# Editing a nanobody against a DUF4304 domain-containing protein

Target, a DUF4304 domain-containing protein: MSRYAATTAVSSEHRRAEIERTLRRYGADGFAYATQGRRAMVEFAMTGRRVRFTLTLPDPSDERFTLTPTGRDRTQAAAEREYEQAVRQSWAALALVIKAKLEAIEAGISTLDAEFLAGIVLPDGSTVGERTVPQIDAAYAGSTLPALLPGGAR

Starting nanobody, numbered sequentially: QVKLQQSGGGLVQPGGSLRLSCAASESDFMFYSKGWYRQAPGNQRELVATISNDGITNYADSVKGRFTISRDNAKNTVYLQMNNLEPGDTAVYYCNLKLKFSGMGDQHYWGQGTQVTVSS

A model of the two together, with the target as the first chain:
């Protein structure tokens, strides 16, 4: 494993551990993490809900990593450093969102369901967001209000 | 209630082949470990084959060399290719998705089951 790749793995693992500690401090019962290719998933359990986030990590072949701002090729090491920074920023953004929502819930400004609605995992393993976003699109296209969830009444 | 769609079972003669499919409707399929289990009348449900989210396979001794588990993440589908079927393979086959959870135990999602009958 190259020194760059080892540094990236430690940085990502550190950020994942921070997310888990924050969630447990606010009462989470469990935590899951998985990756496949450029996709990553974080899921936590709290107060009878399972809440899932997915990330699509940047493509390392993207020109923003492989070329300088003036369009010249970066060295492999420079491209890897740019990519690592983008990956860290993706994880940092997720950590920030989760903590802010938990703070709002603790302060009484909001609720778990309201803040994490799109990530709530349904009994079939899908999320509310996965099921409702296409229906929202359909509602605006047709100016109707379709059922947002299976078997749901309006 | 369960959104795993199983297909591909049926009646087949000894020595024949069947391919079972289990399709999930959601894109998060790729993060799960996948498995096939079976249950014959009067028996406990038993593991047949698993494939981890990173592609590592494992098989029950009774099916090694005859069955192959595979998945297609683009189609959110796990397959079980069953060759050289024997009467002892007669069972209801269940697909399974598993997510390992710290602190509360693994989460499982089960298909409704597909009957496979091996009889002449």
């Amino acid at each position: 494993m190259s020194r760059y790749a080892a540094t990236t793995a430690v940085s990502s693992e550190h950020r994942r551990a921070e997310i888990e500690r924050t969630l447990r401090r606010y009462g989470a019962d469990g935590f899951a993490y998985a990756t496949q290719g450029r996709r990553a998933m974080v899921e936590f359990a709290m107060t009878g809900r399972r809440v899932r986030f997915t990330l699509t990590l940047p493509d390392p072949s993207d020109e923003r990593f492989t070329l300088t701002p003036t369009g010249r090729d970066r060295t492999q090491a420079a491209a890897e450093r740019e990519y690592e920074q983008a990956v860290r920023q993706s994880w940092a953004a997720l950590a920030l969102v989760i903590k802010a929502k938990l703070e709002a819930i603790e302060a009484g400004i909001s609720t778990l369901d309201a803040e994490f609605l799109a990530g709530i995992v349904l009994p079939d393993g899908s999320t509310v967001g996965e099921r409702t976003v296409p229906q929202i699109d359909a509602a605006y296209a047709g100016s109707t209000l379709p059922a947002l969830l299976p078997g749901g009444a309006r | 209630q369960v959104k795993l769609q199983q297909s591909g079972g049926g009646l087949v003669q000894p020595g024949g082949s069947l391919r079972l499919s289990c399709a999930a409707s959601e894109s998060d399929f790729m993060f799960y470990s996948k498995g096939w289990y079976r249950q014959a009348p009067g028996n406990q449900r038993e593991l047949v084959a698993t494939i981890s989210n990173d592609g590592i396979t494992n098989y029950a001794d009774s099916v090694k060399g005859r069955f192959t588990i595979s998945r297609d993440n683009a189609k959110n589908t796990v397959y079980l290719q069953m060759n050289n079927l024997e009467p002892g393979d007669t069972a209801v086959y269940y697909c399974n998705l598993k997510l390992k959870f710290s602190g509360m135990g693994d989460q499982h999602y089960w298909g409704q089951g597909t009957q496979v009958t091996v009889s002449s």

All structures and binding outcomes here are computed predictions, not measurements.

## M30E + F101W

How does a glutamate in CDR1 fare together with a larger ring in CDR3?

Prediction: The mutant is favored by the calculation over the starting design and becomes the reference. Binder E30 keeps methionine's contacts with target Q36 and R39 and adds a salt bridge to that arginine. Binder W101 covers the same patch as phenylalanine, target G30, F31, A32, E43 and F44, and extends to A45. Either edit could supply the gain.

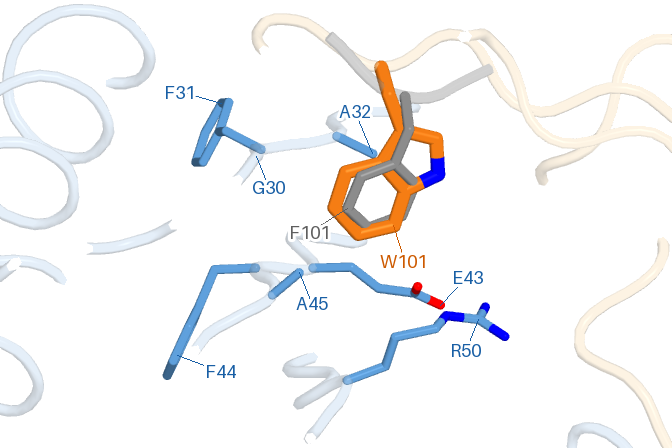
F101W is shown with the old side chain gray, the new one orange and target residues, including F31, E43 and A45, blue. Here and below, any dashes link polar atoms that lie close in one sampled model; the text goes by what most predictions agree on, which may be fewer bonds.

## N53S

What follows from a shorter polar side chain in CDR2?

Prediction: The model sees little difference, so the reference stays. Serine, like asparagine, hydrogen-bonds to the backbone of target T35, suggesting that either can fill this role.

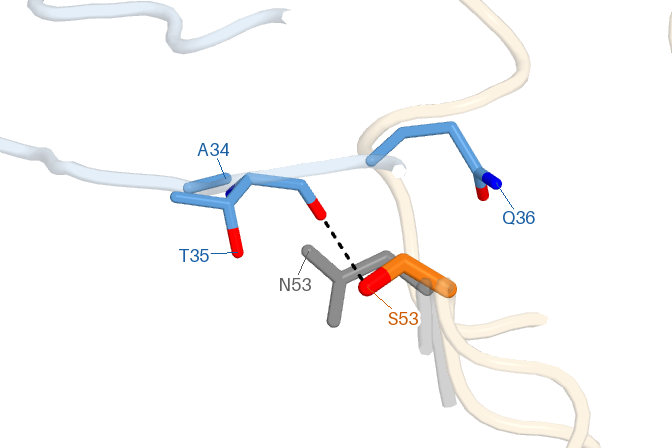
N53S appears beside target A34, T35 and Q36.

## F31I + N53S

What if that serine comes with an isoleucine in CDR1?

Prediction: The pair is strongly disfavored by the calculation and is dropped. In the reference, binder F31 lies against target A34 to Q36, R39 to M41 and T54; the mutant cannot be placed reliably. Since N53S alone is neutral, losing the aromatic ring is the likely cause.

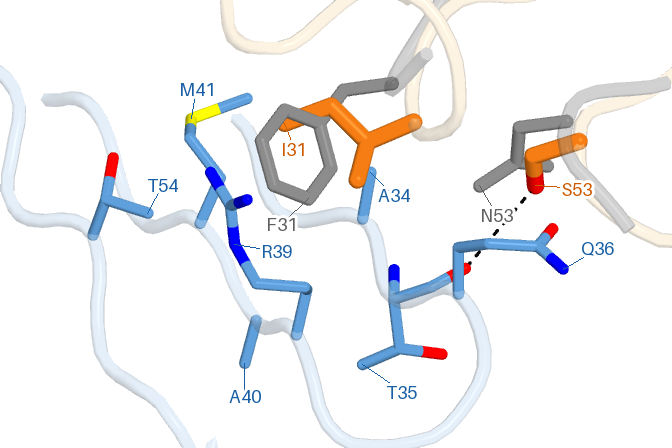
F31I + N53S is drawn with target residues including A34, T35 and M41.

## Y32D + D54N

How does adding an aspartate in CDR1 while removing one from CDR2 turn out?

Prediction: By the model, this mutant is far less likely to bind, and the reference stands. Binder Y32 only grazes target R50 and R52, as binder D54 does target Q36. The mutant has no dependable pose, and those light contacts do not explain so large a loss.

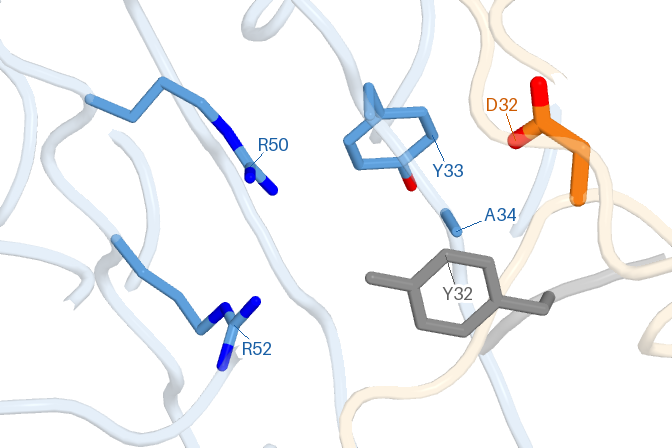
Y32D, overlaid on the reference pose, is shown near target R50 and R52.

## E26L + Y32D

What happens when Y32D is paired with a leucine in CDR1?

Prediction: The calculation strongly disfavors the pair, and neither edit is kept. E26L removes a negative charge near target D124, which might ease repulsion, yet no reliable pose emerges. Y32D, shared with the previous mutant, is the suspect, though it is never tested alone.

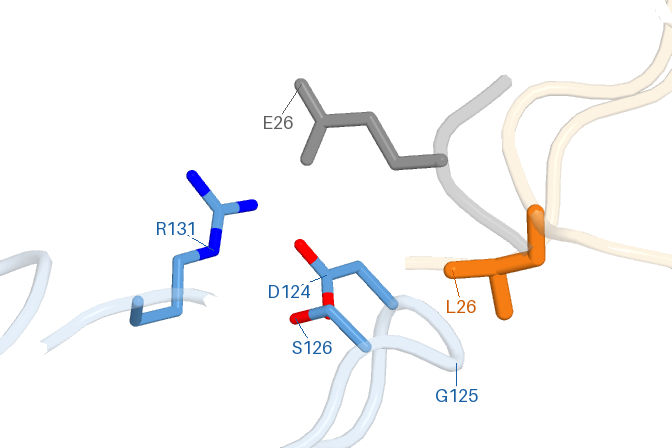
E26L, overlaid on the reference pose, is shown near target D124, G125 and R131.

## K100L

Does exchanging a CDR3 lysine for leucine matter?

Prediction: The mutant is less likely to bind, by the model, and is set aside. Lysine brushes target F31, A32 and Y33, while leucine brushes only A32. Such faint contacts leave the decline unexplained.

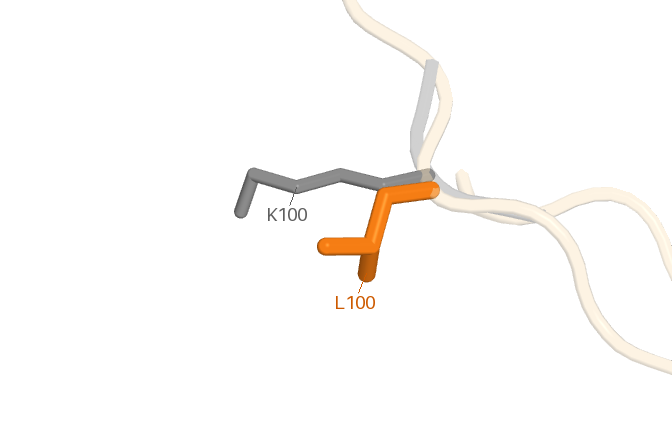
K100L is shown with no target residue close enough to draw.

## D28G

What comes of removing an acidic side chain from CDR1?

Prediction: This edit is favored by the calculation and joins the reference. Binder D28 forms a salt bridge with target R52 but also sits near the like charge of target E130. Glycine gives up both, while binder S27 gains a hydrogen bond to target R52 and binder S25 gains one to the backbone of target D124. Less repulsion or a more adaptable loop may outweigh the lost bridge.

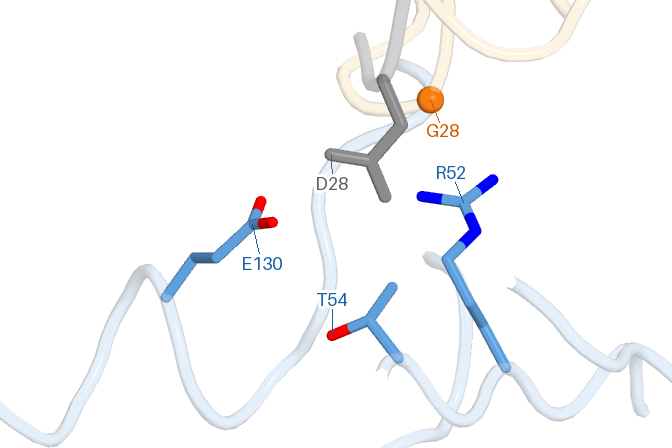
D28G appears with target R52, T54 and E130.

## S27V

How does valine compare with serine at the neighboring position?

Prediction: The two are about level in the model, so serine stays. It hydrogen-bonds to target R52, E130 and the G125 backbone, whereas valine simply rests against G125. Binder E26 also loses its salt bridge to target R52, so this polar network appears replaceable.

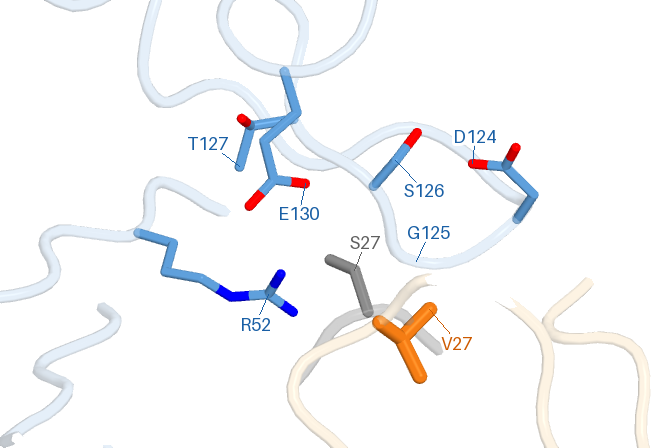
S27V is drawn with target residues including R52, G125 and E130.

## F31H

What does a different aromatic ring do at binder position 31?

Prediction: Binding becomes far less likely, by the model, and phenylalanine is retained. Histidine still meets target A34, T35 and R39 to M41, but loses Q36 and T54. A smaller, more polar ring probably suits this partly hydrophobic patch poorly.

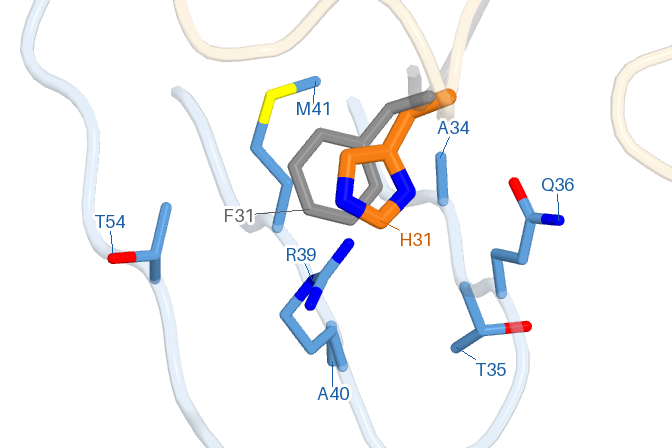
F31H is shown among target residues including Q36, M41 and T54.

## E30F

How does a phenylalanine fare at binder position 30?

Prediction: It is heavily disfavored by the calculation and is discarded. The ring touches target T35, Q36, R39 and M41, but the salt bridge to R39 disappears, and binder F31 loses contact with target Q36. The added bulk may disturb how the neighboring ring sits.

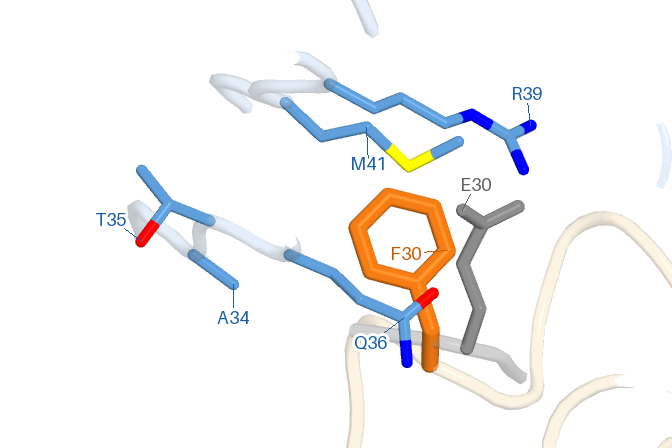
E30F appears with target residues including Q36, R39 and M41.

## E30L

And what about leucine at the same position?

Prediction: The calculated outcome is essentially unchanged, and glutamate remains. Leucine lies against target Q36 and R39 without a salt bridge. That suggests the bridge is dispensable, and that E30F suffers more from its size or shape than from lost charge.

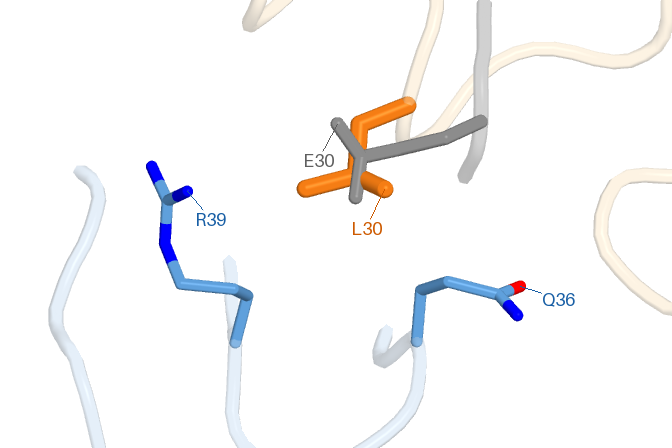
E30L is shown beside target Q36 and R39.

## S102Y

What results when a CDR3 serine becomes tyrosine?

Prediction: The mutant is more likely to bind, by the model, and is the new reference. Serine's hydrogen bonds to target E20 and R24 give way to one with R16, and the ring settles against target R16 and F31. The backbone hydrogen bond to target F31 persists. The extra packing may account for the gain.

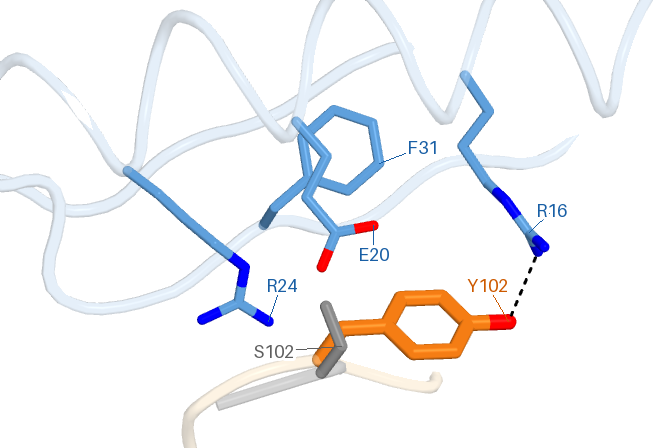
S102Y is drawn with target R16, E20, R24 and F31.

## L99W

What is the effect of enlarging a CDR3 leucine to tryptophan?

Prediction: The edit is strongly disfavored by the calculation, so leucine stays. Leucine sits on target A32 and M41; tryptophan also reaches Y33, A34 and E43, hydrogen-bonding to the last. However, binder V2, S27 and Y102 lose hydrogen bonds to the target, suggesting that the large ring shifts the wider interface.

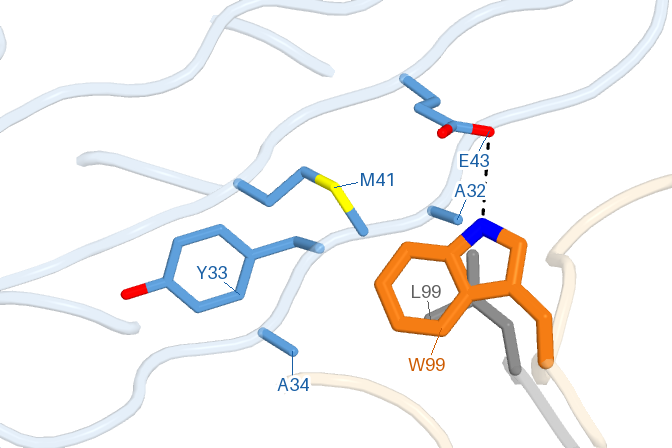
L99W appears with target A32, Y33, A34, M41 and E43.

## M104R + G105D

How do adjacent opposite charges in CDR3 fare?

Prediction: The model rates the mutant about equal to the reference, which is kept. Arginine preserves methionine's packing against target G30 and A45, though not D29, perhaps through its long aliphatic stem. Binder position 105 makes no lasting target contact as either residue.

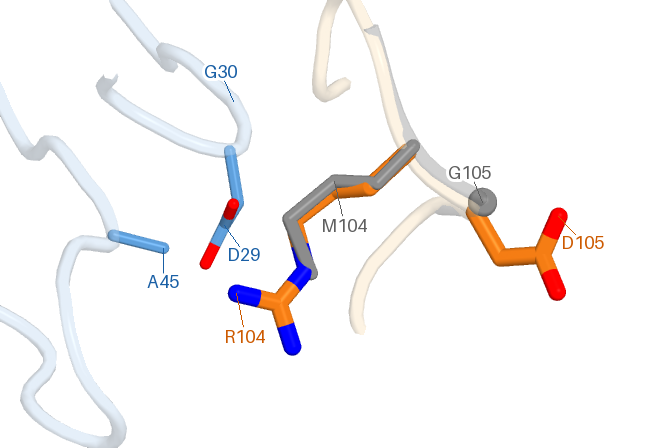
M104R + G105D is shown with target D29, G30 and A45.

## Y102S + G105D

What if serine returns to binder position 102 alongside G105D?

Prediction: The calculation shows no clear preference, leaving the reference in place. Serine gives up target R16 but regains hydrogen bonds to E20 and R24, and keeps the backbone bond to target F31. Binder D105 again has no stable contact. The contacts do not explain why this reversal is neutral, so tyrosine's advantage may depend on context.

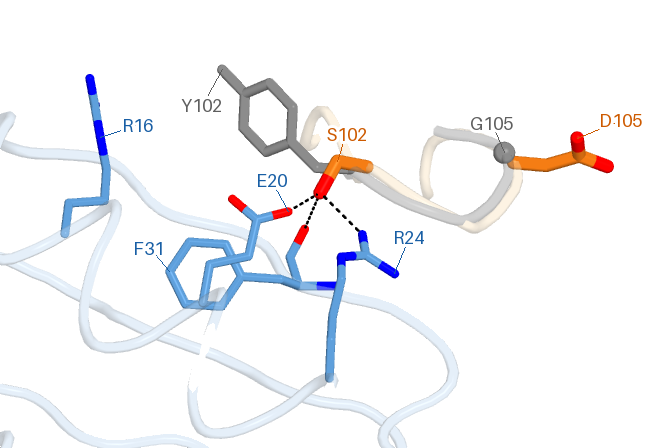
Y102S + G105D is drawn with target R16, E20, R24 and F31.

## E26R + L99W

How does a charge reversal in CDR1 combine with L99W?

Prediction: By the model, the pair is far less likely to bind, and it is not adopted. Binder position 26 trades a salt bridge with target R52 for one with D124. Binder W99 again reaches target E43, while binder V2, S25 and S27 lose hydrogen bonds. L99W alone causes a large drop, so the effect of E26R is unclear.

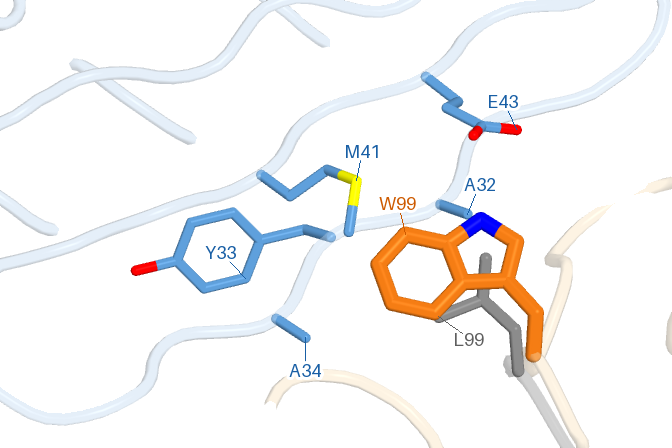
L99W is shown among target residues including A32, M41 and E43.

## F31V

What happens with a small branched side chain at binder position 31?

Prediction: Valine is sharply disfavored by the calculation and is not kept. It contacts target A34, T35 and M41 but loses Q36, R39 and A40. Together with the isoleucine and histidine mutants, this suggests that the site needs both the reach and the nonpolar face of phenylalanine.

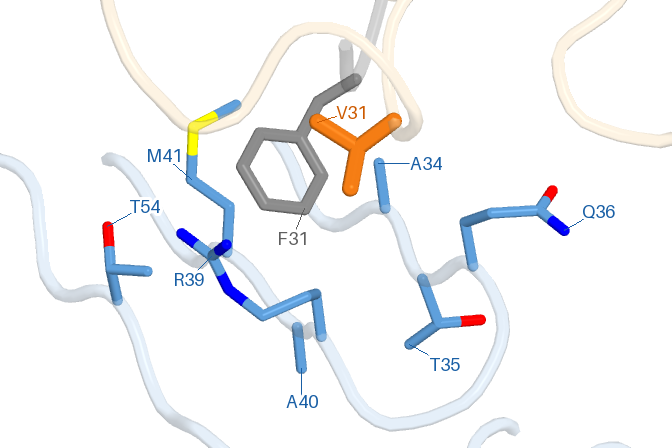
F31V appears with target residues including A34, R39 and M41.

## K100L + M104A

What results from combining K100L with an alanine in CDR3?

Prediction: The mutant is much less likely to bind, by the model, and the reference holds. Binder position 100 stays in marginal contact, while alanine only skims target D29 and G30 and loses A45. The drop exceeds that of K100L alone, hinting that methionine's packing matters, although the reference has changed since then.

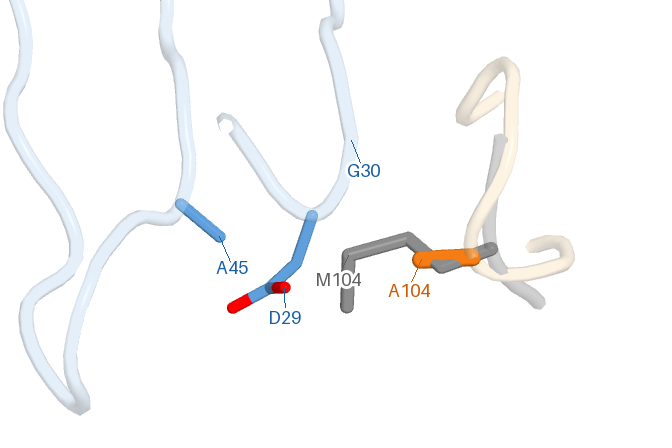
M104A is drawn with target D29, G30 and A45.

## The final design

The best design carries D28G + M30E + F101W + S102Y. It is strongly favored by the calculation over the start, with moderate confidence in its modeled interface.

Final sequence: QVKLQQSGGGLVQPGGSLRLSCAASESGFEFYSKGWYRQAPGNQRELVATISNDGITNYADSVKGRFTISRDNAKNTVYLQMNNLEPGDTAVYYCNLKLKWYGMGDQHYWGQGTQVTVSS

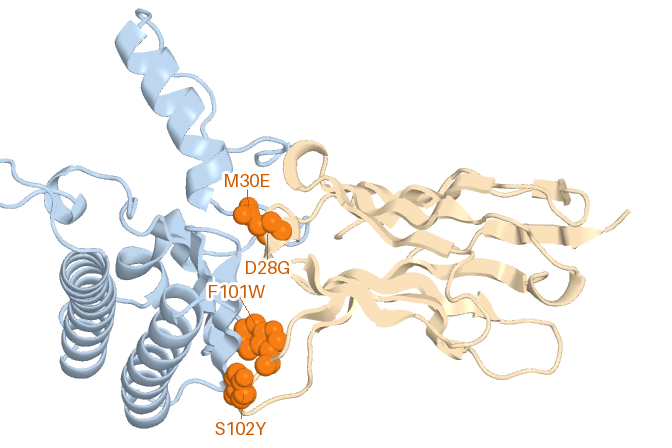
The whole complex shows the target in pale blue and the binder in pale orange, with the edited side chains as orange spheres.

## What this target wants from a binder

The predictions favor nonpolar packing across the target strands spanning D29 to A45. On the binder, that means phenylalanine at 31, leucine at 99, a large aromatic at 101 and a long side chain, methionine or arginine, at 104. Tyrosine is preferred at 102, though serine keeps the same backbone bond and can match it alongside G105D.

Around this core, the model prefers glycine to aspartate at binder position 28, near target E130. It accepts glutamate or leucine at binder position 30, serine or valine at 27, and asparagine or serine at 53.

The predictions argue against shrinking binder F31, placing bulky rings at 30 or 99, or replacing K100 with leucine. Y32D and M104A also look risky, though both appear only in paired edits.